The problem at this site was to cover a mostly helical surface where a phenylalanine, isoleucines and a leucine lay among charged and polar side chains. A binder had to bury the greasy patches without stranding their neighbours away from water. The target was a bacterial UVR domain-containing protein, possibly a single domain of it, and the binder was a nanobody. All structures and binding effects here are model predictions, not experimental findings.

Target sequence: MIKTMADSLLLLQLEKEIALLLLDKLEDLEITPERAAQIARFILHSLPDGINDEQISAIIPKLDDTFTELSGIVHQHLVCYEQKNKEITLDNVRELMQQKNFQQASELMKKYLEKKI

Starting nanobody: QVQLVETGGGLVQAGGSLRLSCAASGNISSINYLGWYRQAPGKQRELVAAIYSDGTTDYADSVQGRFTISRDNAKNAVYLQMNSLTPEDTAVYFCNAVIINYGRPPGQFSYWGQGTQVTVSS

The predicted pose of the binder on its target:
Amino acid sequence: MIKTMADSLLLLQLEKEIALLLLDKLEDLEITPERAAQIARFILHSLPDGINDEQISAIIPKLDDTFTELSGIVHQHLVCYEQKNKEITLDNVRELMQQKNFQQASELMKKYLEKKI
Amino acid sequence: QVQLVETGGGLVQAGGSLRLSCAASGNISSINYLGWYRQAPGKQRELVAAIYSDGTTDYADSVQGRFTISRDNAKNAVYLQMNSLTPEDTAVYFCNAVIINYGRPPGQFSYWGQGTQVTVSS
Repeated sequence: MIKTMADSLLLLQLEKEIALLLLDKLEDLEITPERAAQIARFILHSLPDGINDEQISAIIPKLDDTFTELSGIVHQHLVCYEQKNKEITLDNVRELMQQKNFQQASELMKKYLEKKI
Repeated sequence: QVQLVETGGGLVQAGGSLRLSCAASGNISSINYLGWYRQAPGKQRELVAAIYSDGTTDYADSVQGRFTISRDNAKNAVYLQMNSLTPEDTAVYFCNAVIINYGRPPGQFSYWGQGTQVTVSS
């Protein structure tokens, strides 16, 4: 089957971040070239070209289950996701309040505080 | 839900051989990665050998040429043939399976077996 080019900016950015992480760890002698190659192959198989951002975002949180070296990148993705979700939620709350939909605004904020959206 | 069943560990003399088997049970659509890891007391768990769905394999340098990983895709099982064993191969060996669902909802699932002890006496 002909492999399609990746369209996802998220995937390209993630691959760049992982490559830089591995290079830093190799330079600092924290991993061997063998280990770096194992991690790289795992990532390429886990996040093949052509997957979309929803699929990528569902896979990223589990990447460090197999290779703990990835935990920093996984953490940064979760922090960015949480910050983006917070900003979206607050914008939605602000709009509901401007419409005087105070009950709906309160419920949306409660949902946000009770779970991680 | 996937359970991993490991067999084939035991006590063996240096220079001997063992064959480890790991079968994934339960209903799964595919297994993207199957691997054997080992952990000796006081050491970090390390990759021994892995095989991907496309047949690509990885081996630790310390086992290259002595160990052979293979996969039965129909049974979602992995095997590790271990030859020319030395006391440095003594460890608990764990099977790992990674399943990636690209459908709806997408997700990645990682499963580990309970481990099987391999002891190589000098």

Residues are numbered sequentially along each chain, not by an antibody scheme. Every change was made to the nanobody, and the other chain's residues are marked as the target's.

## Mutant 1: D58P

With D58P, recognition of the target was predicted to continue essentially unaltered. In CDR2, D58 had formed a salt bridge with target R41. Proline lost the charge but still rested against that arginine, suggesting the bridge was dispensable. The starting design remained the running best.

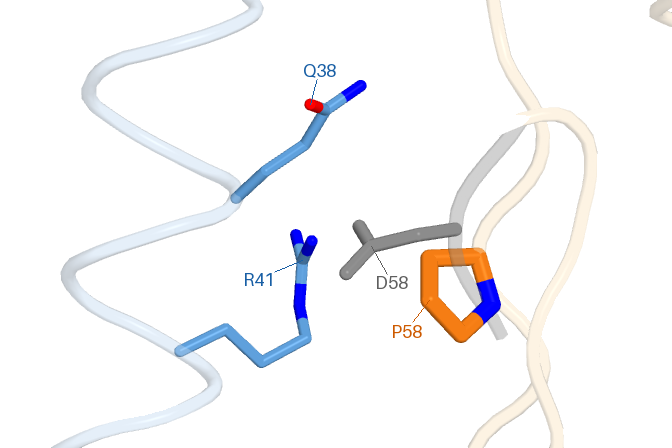
D58P near target Q38 and R41, with the old side chain gray, the new one orange and target residues blue. The close-ups each come from a single predicted structure, whose polar contacts are dashed; some don't hold up in repeat predictions, and the text doesn't count them.

## Mutant 2: Q108L

Per the model, Q108L enhanced recognition. In CDR3, glutamine had lain against target I59 and K62, hydrogen-bonding to the K62 backbone. Leucine gave up the bond but kept both neighbours, and probably suited the isoleucine and the lysine's hydrocarbon stem better. This became the running best.

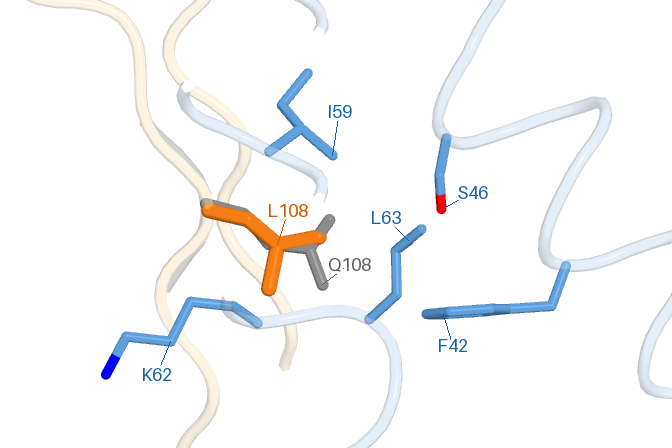
Q108L with target F42, S46, I59, K62 and L63.

## Mutant 3: L108D

Benchmarked against the running best, L108D ranked far lower for predicted binding and was dropped. The model could not place the nanobody reliably. Replacing leucine with a short carboxylate beside target I59 probably cost nonpolar contact and demanded burial of a charge, despite target K62 nearby.

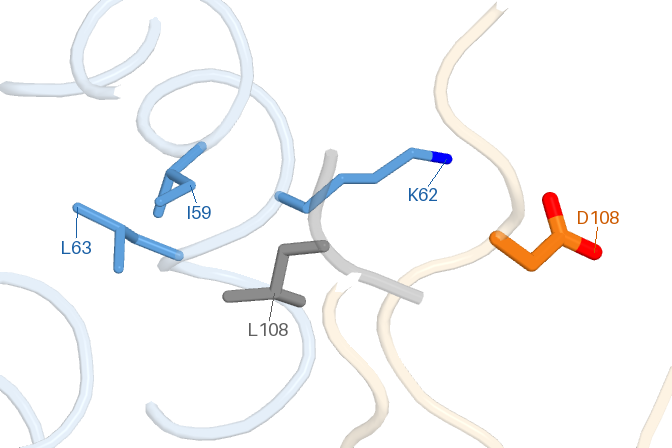
L108D laid onto the earlier design's pose, with target I59, K62 and L63.

## Mutant 4: Y52V

Y52V was expected to weaken binding greatly and was discarded. The CDR2 tyrosine had leaned on target F42 and H45 and hydrogen-bonded to the F42 backbone. No dependable complex emerged with valine, which presumably lacked both the reach and the hydroxyl.

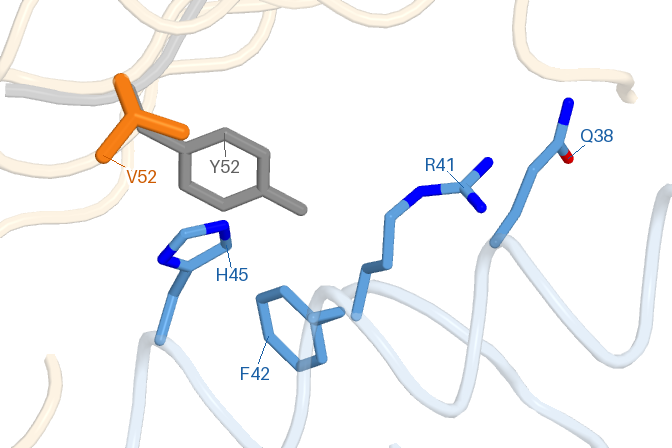
Y52V with target Q38, R41, F42 and H45.

## Mutant 5: S110R

With S110R, the target would be held far more weakly, by prediction, so serine stayed. This CDR3 residue had touched target D65. Arginine might have paired with that acid, yet the docking became uncertain. The contacts did not explain why, though crowding was possible.

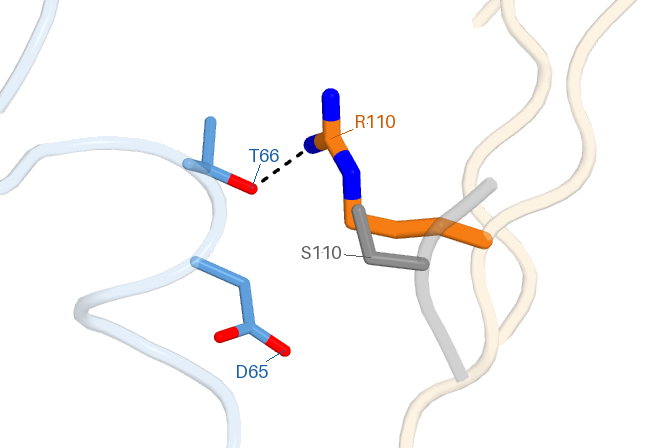
S110R with target D65 and T66.

## Mutant 6: Y52W/G107L

Y52W/G107L seemed to hurt modelled binding badly, and neither change was kept. Tryptophan removed the tyrosine hydroxyl and enlarged the ring beside target F42. Leucine added bulk where the CDR3 glycine had grazed target A58 and I59. No credible arrangement resulted, and either change could have been responsible.

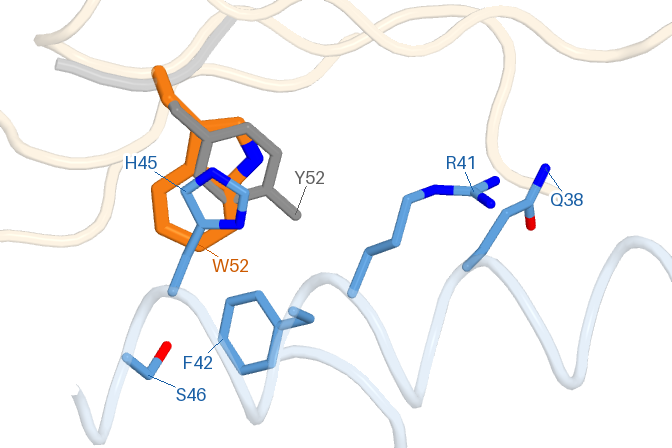
The Y52W change, with target Q38, R41, F42, H45 and S46.

## Mutant 7: G107S

After G107S, predicted recognition was much the same. Serine only brushed target A58, while binder N96 gained a hydrogen bond to target T66. A small side chain was apparently tolerated but offered no advantage, so glycine stayed.

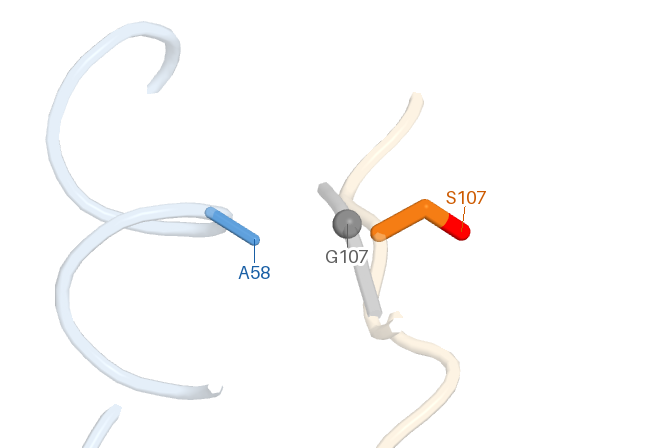
G107S beside target A58.

## Mutant 8: Y52L

Per the model, Y52L severely impaired recognition and was rejected. Leucine reached further than valine, but the complex was again poorly defined. Hydrophobicity alone seemed no substitute for a flat ring against target F42 and H45 and a hydrogen bond to the backbone.

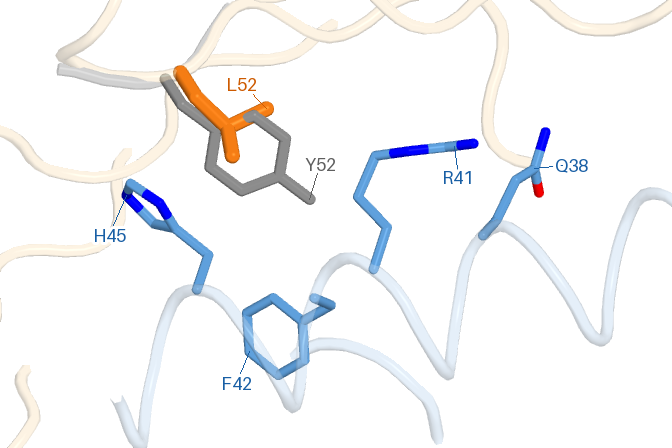
Y52L with target Q38, R41, F42 and H45.

## Mutant 9: D58F

Against the running best, D58F ranked far lower for predicted binding, so aspartate stayed. The model found no convincing fit. Proline had shed the salt bridge to target R41 harmlessly, so the likelier trouble was a bulky ring in polar surroundings.

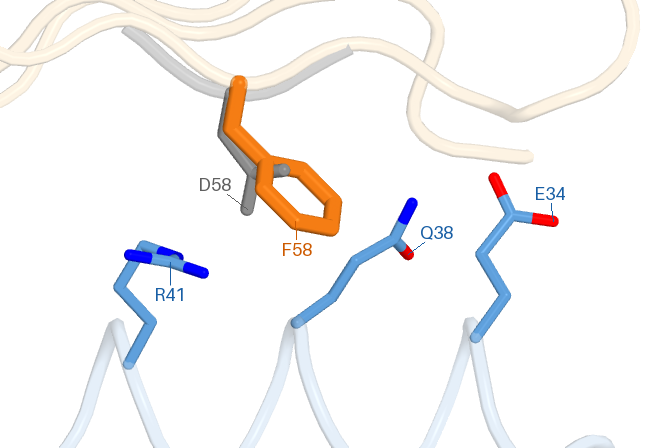
D58F with target E34, Q38 and R41.

## Mutant 10: Y102H/R104K

Y102H/R104K was expected to weaken binding and was set aside. In CDR3, histidine kept the contacts with target P48, I51 and Q55, but lost target I59 and the hydrogen bond to the target S46 backbone. Lysine lost arginine's faint touch on target E54, as binder P106 also left that glutamate. The shorter ring was a plausible cause, though not isolated.

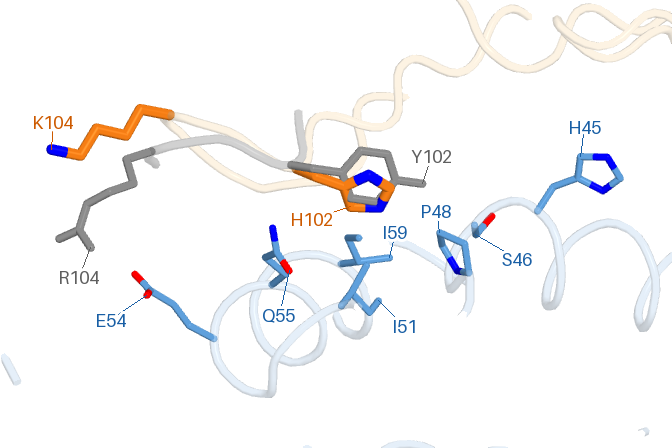
Y102H/R104K with target H45, S46, P48, I51, E54, Q55 and I59.

## Mutant 11: P106V/G107W

P106V/G107W was predicted to hold the target far more weakly and was not adopted. Proline had sat against target E54, Q55 and A58, and the mutant had no trustworthy placement. Replacing proline and glycine together may have reshaped CDR3, or tryptophan may not have fitted.

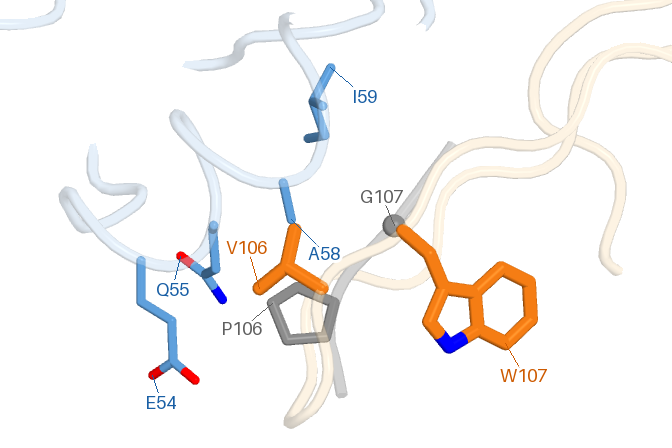
P106V/G107W laid onto the earlier design's pose, with target E54, Q55, A58 and I59.

## Mutant 12: Y33L/Y102D

Y33L/Y102D appeared very damaging to computed binding and was abandoned. Y33, in CDR1, had covered target F42 and T66, while Y102 had covered target P48, I51 and I59. The binding geometry became uncertain, plausibly because both rings were gone and a charge now faced a nonpolar patch.

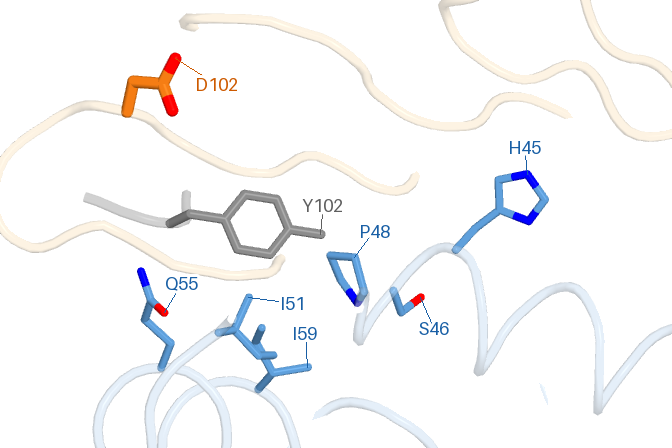
The Y102D change laid onto the earlier design's pose, with target H45, S46, P48, I51, Q55 and I59.

## Mutant 13: T56W/L108M

With T56W/L108M, recognition was predicted to improve, and this became the running best. In CDR2, threonine had touched target H45, whereas tryptophan lay against target R41, a good partner for an aromatic face. Flexible methionine kept target I59 and K62 and also reached target F42 and L63. Either change, or both, could have supplied the gain.

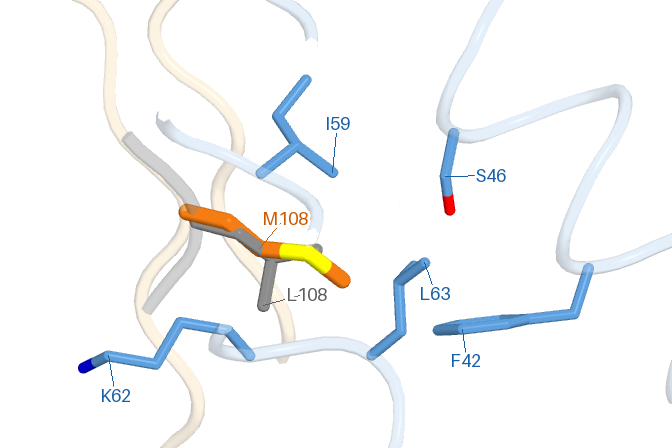
The L108M change, with target F42, S46, I59, K62 and L63.

## Mutant 14: N96Y

Per the model, N96Y enhanced recognition, and it was carried forward. At the base of CDR3, asparagine had scarcely reached target T66. Tyrosine both rested on it and hydrogen-bonded to it, and binder M108 gained a backbone hydrogen bond to target K62. These gains apparently outweighed losing binder L47's contact with target Q38 and binder S110's with target D65.

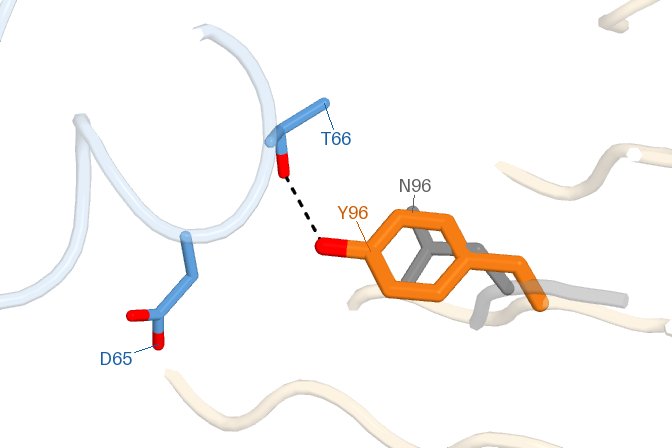
N96Y with target D65 and T66.

## Mutant 15: Y33Q

Compared with the running best, Y33Q ranked lower for predicted binding, so tyrosine stayed. Glutamine kept target F42 but lost target T66, and the M108 backbone bond disappeared. Binder Y37 bonded to the target T66 backbone and binder L47 regained target Q38, apparently without making up for the ring.

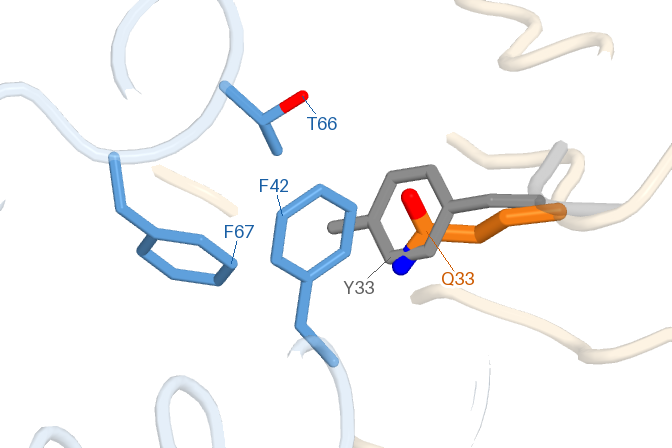
Y33Q with target F42, T66 and F67.

## Mutant 16: Y59I/Y96R

Y59I/Y96R was expected to leave binding about as it was, and the running best stood. Arginine reproduced tyrosine's contact and hydrogen bond with target T66, though the M108 backbone bond was lost. Binder position 59 stayed marginal, with isoleucine skimming target E34 as well as Q38. Reach and hydrogen bonding seemed to matter more than aromaticity at 96.

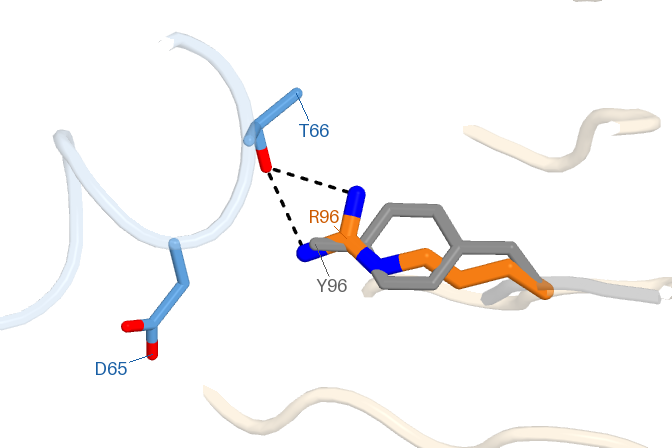
The Y96R change, with target D65 and T66.

## Mutant 17: Y52L/P106Y

Under Y52L/P106Y, the target would be held more weakly in the model, so neither was kept. This time leucine gave a defined complex, touching target R41 and H45 but losing target F42 and its backbone bond. Y106 kept target E54 and Q55 but not A58. Binder Y33 gained target F67, while M108 lost its backbone bond. The decline fitted the earlier Y52L result, though P106Y may have contributed.

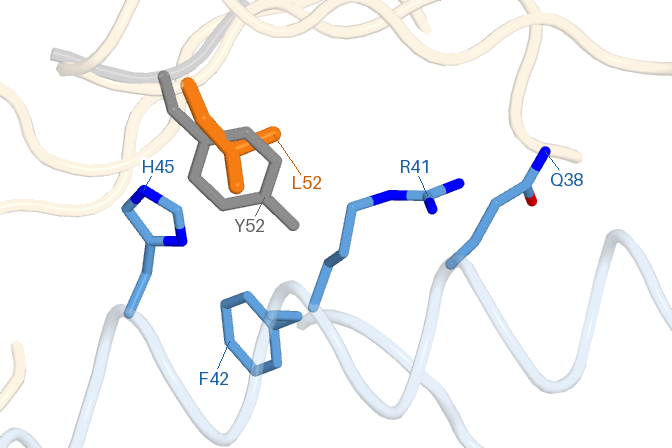
The Y52L change, with target Q38, R41, F42 and H45.

## Mutant 18: D54A/D58R

D54A/D58R seemed to hurt predicted binding severely and was discarded. Alanine removed a CDR2 hydrogen bond to target H45, while arginine put a long, positive side chain where aspartate had paired with target R41. Either could explain the model's failure to settle on a complex.

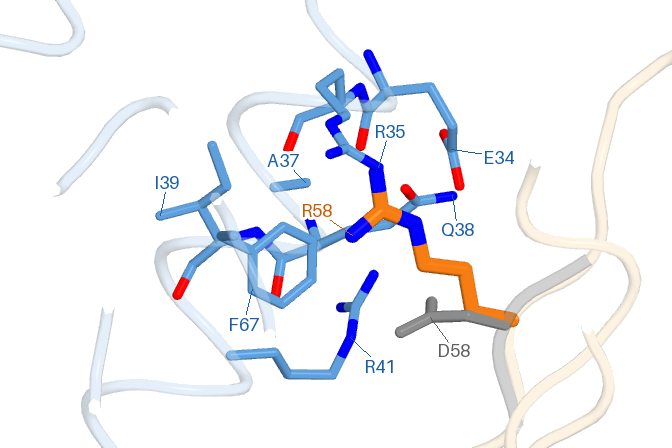
The D58R change laid onto the earlier design's pose, with target residues including E34, Q38 and R41.

## The resulting design

The overall best was mutant 14, carrying T56W/N96Y/Q108M. It ranked far above the start for predicted binding, with a confidently modelled interface.

Final nanobody: QVQLVETGGGLVQAGGSLRLSCAASGNISSINYLGWYRQAPGKQRELVAAIYSDGWTDYADSVQGRFTISRDNAKNAVYLQMNSLTPEDTAVYFCYAVIINYGRPPGMFSYWGQGTQVTVSS

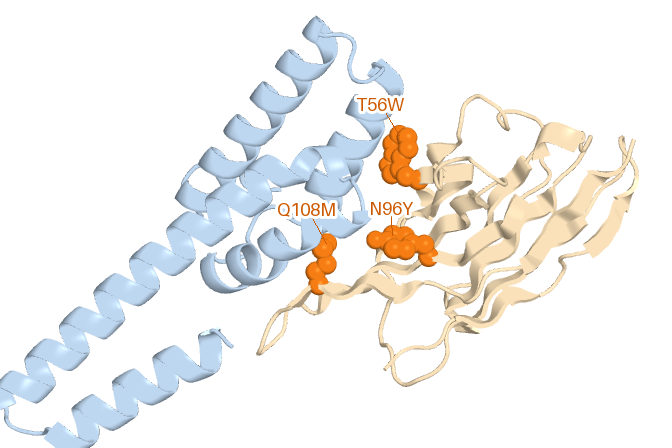
The whole final complex, with the target pale blue, the binder pale orange and side chains differing from the start as orange spheres.

The predictions favored tyrosines at binder positions 33, 52 and 102. Y33 and Y52 flanked target F42, Y102 covered target P48, I51 and I59 near binder I100, and both Y52 and Y102 hydrogen-bonded to the target backbone. They also favored leucine or methionine at 108, against target I59 and K62, and a long hydrogen-bonding side chain at 96 for target T66. W56, beside target R41 and H45, was favored together with M108. D54 and P106 were worth retaining, though neither was changed alone.

The predictions argued against replacing Y52, shrinking the other two tyrosines, or putting aspartate at 108, phenylalanine at 58 or arginine at 110. Compact residues looked safest at 58 and 107, although large ones at 107 were tried only alongside other changes.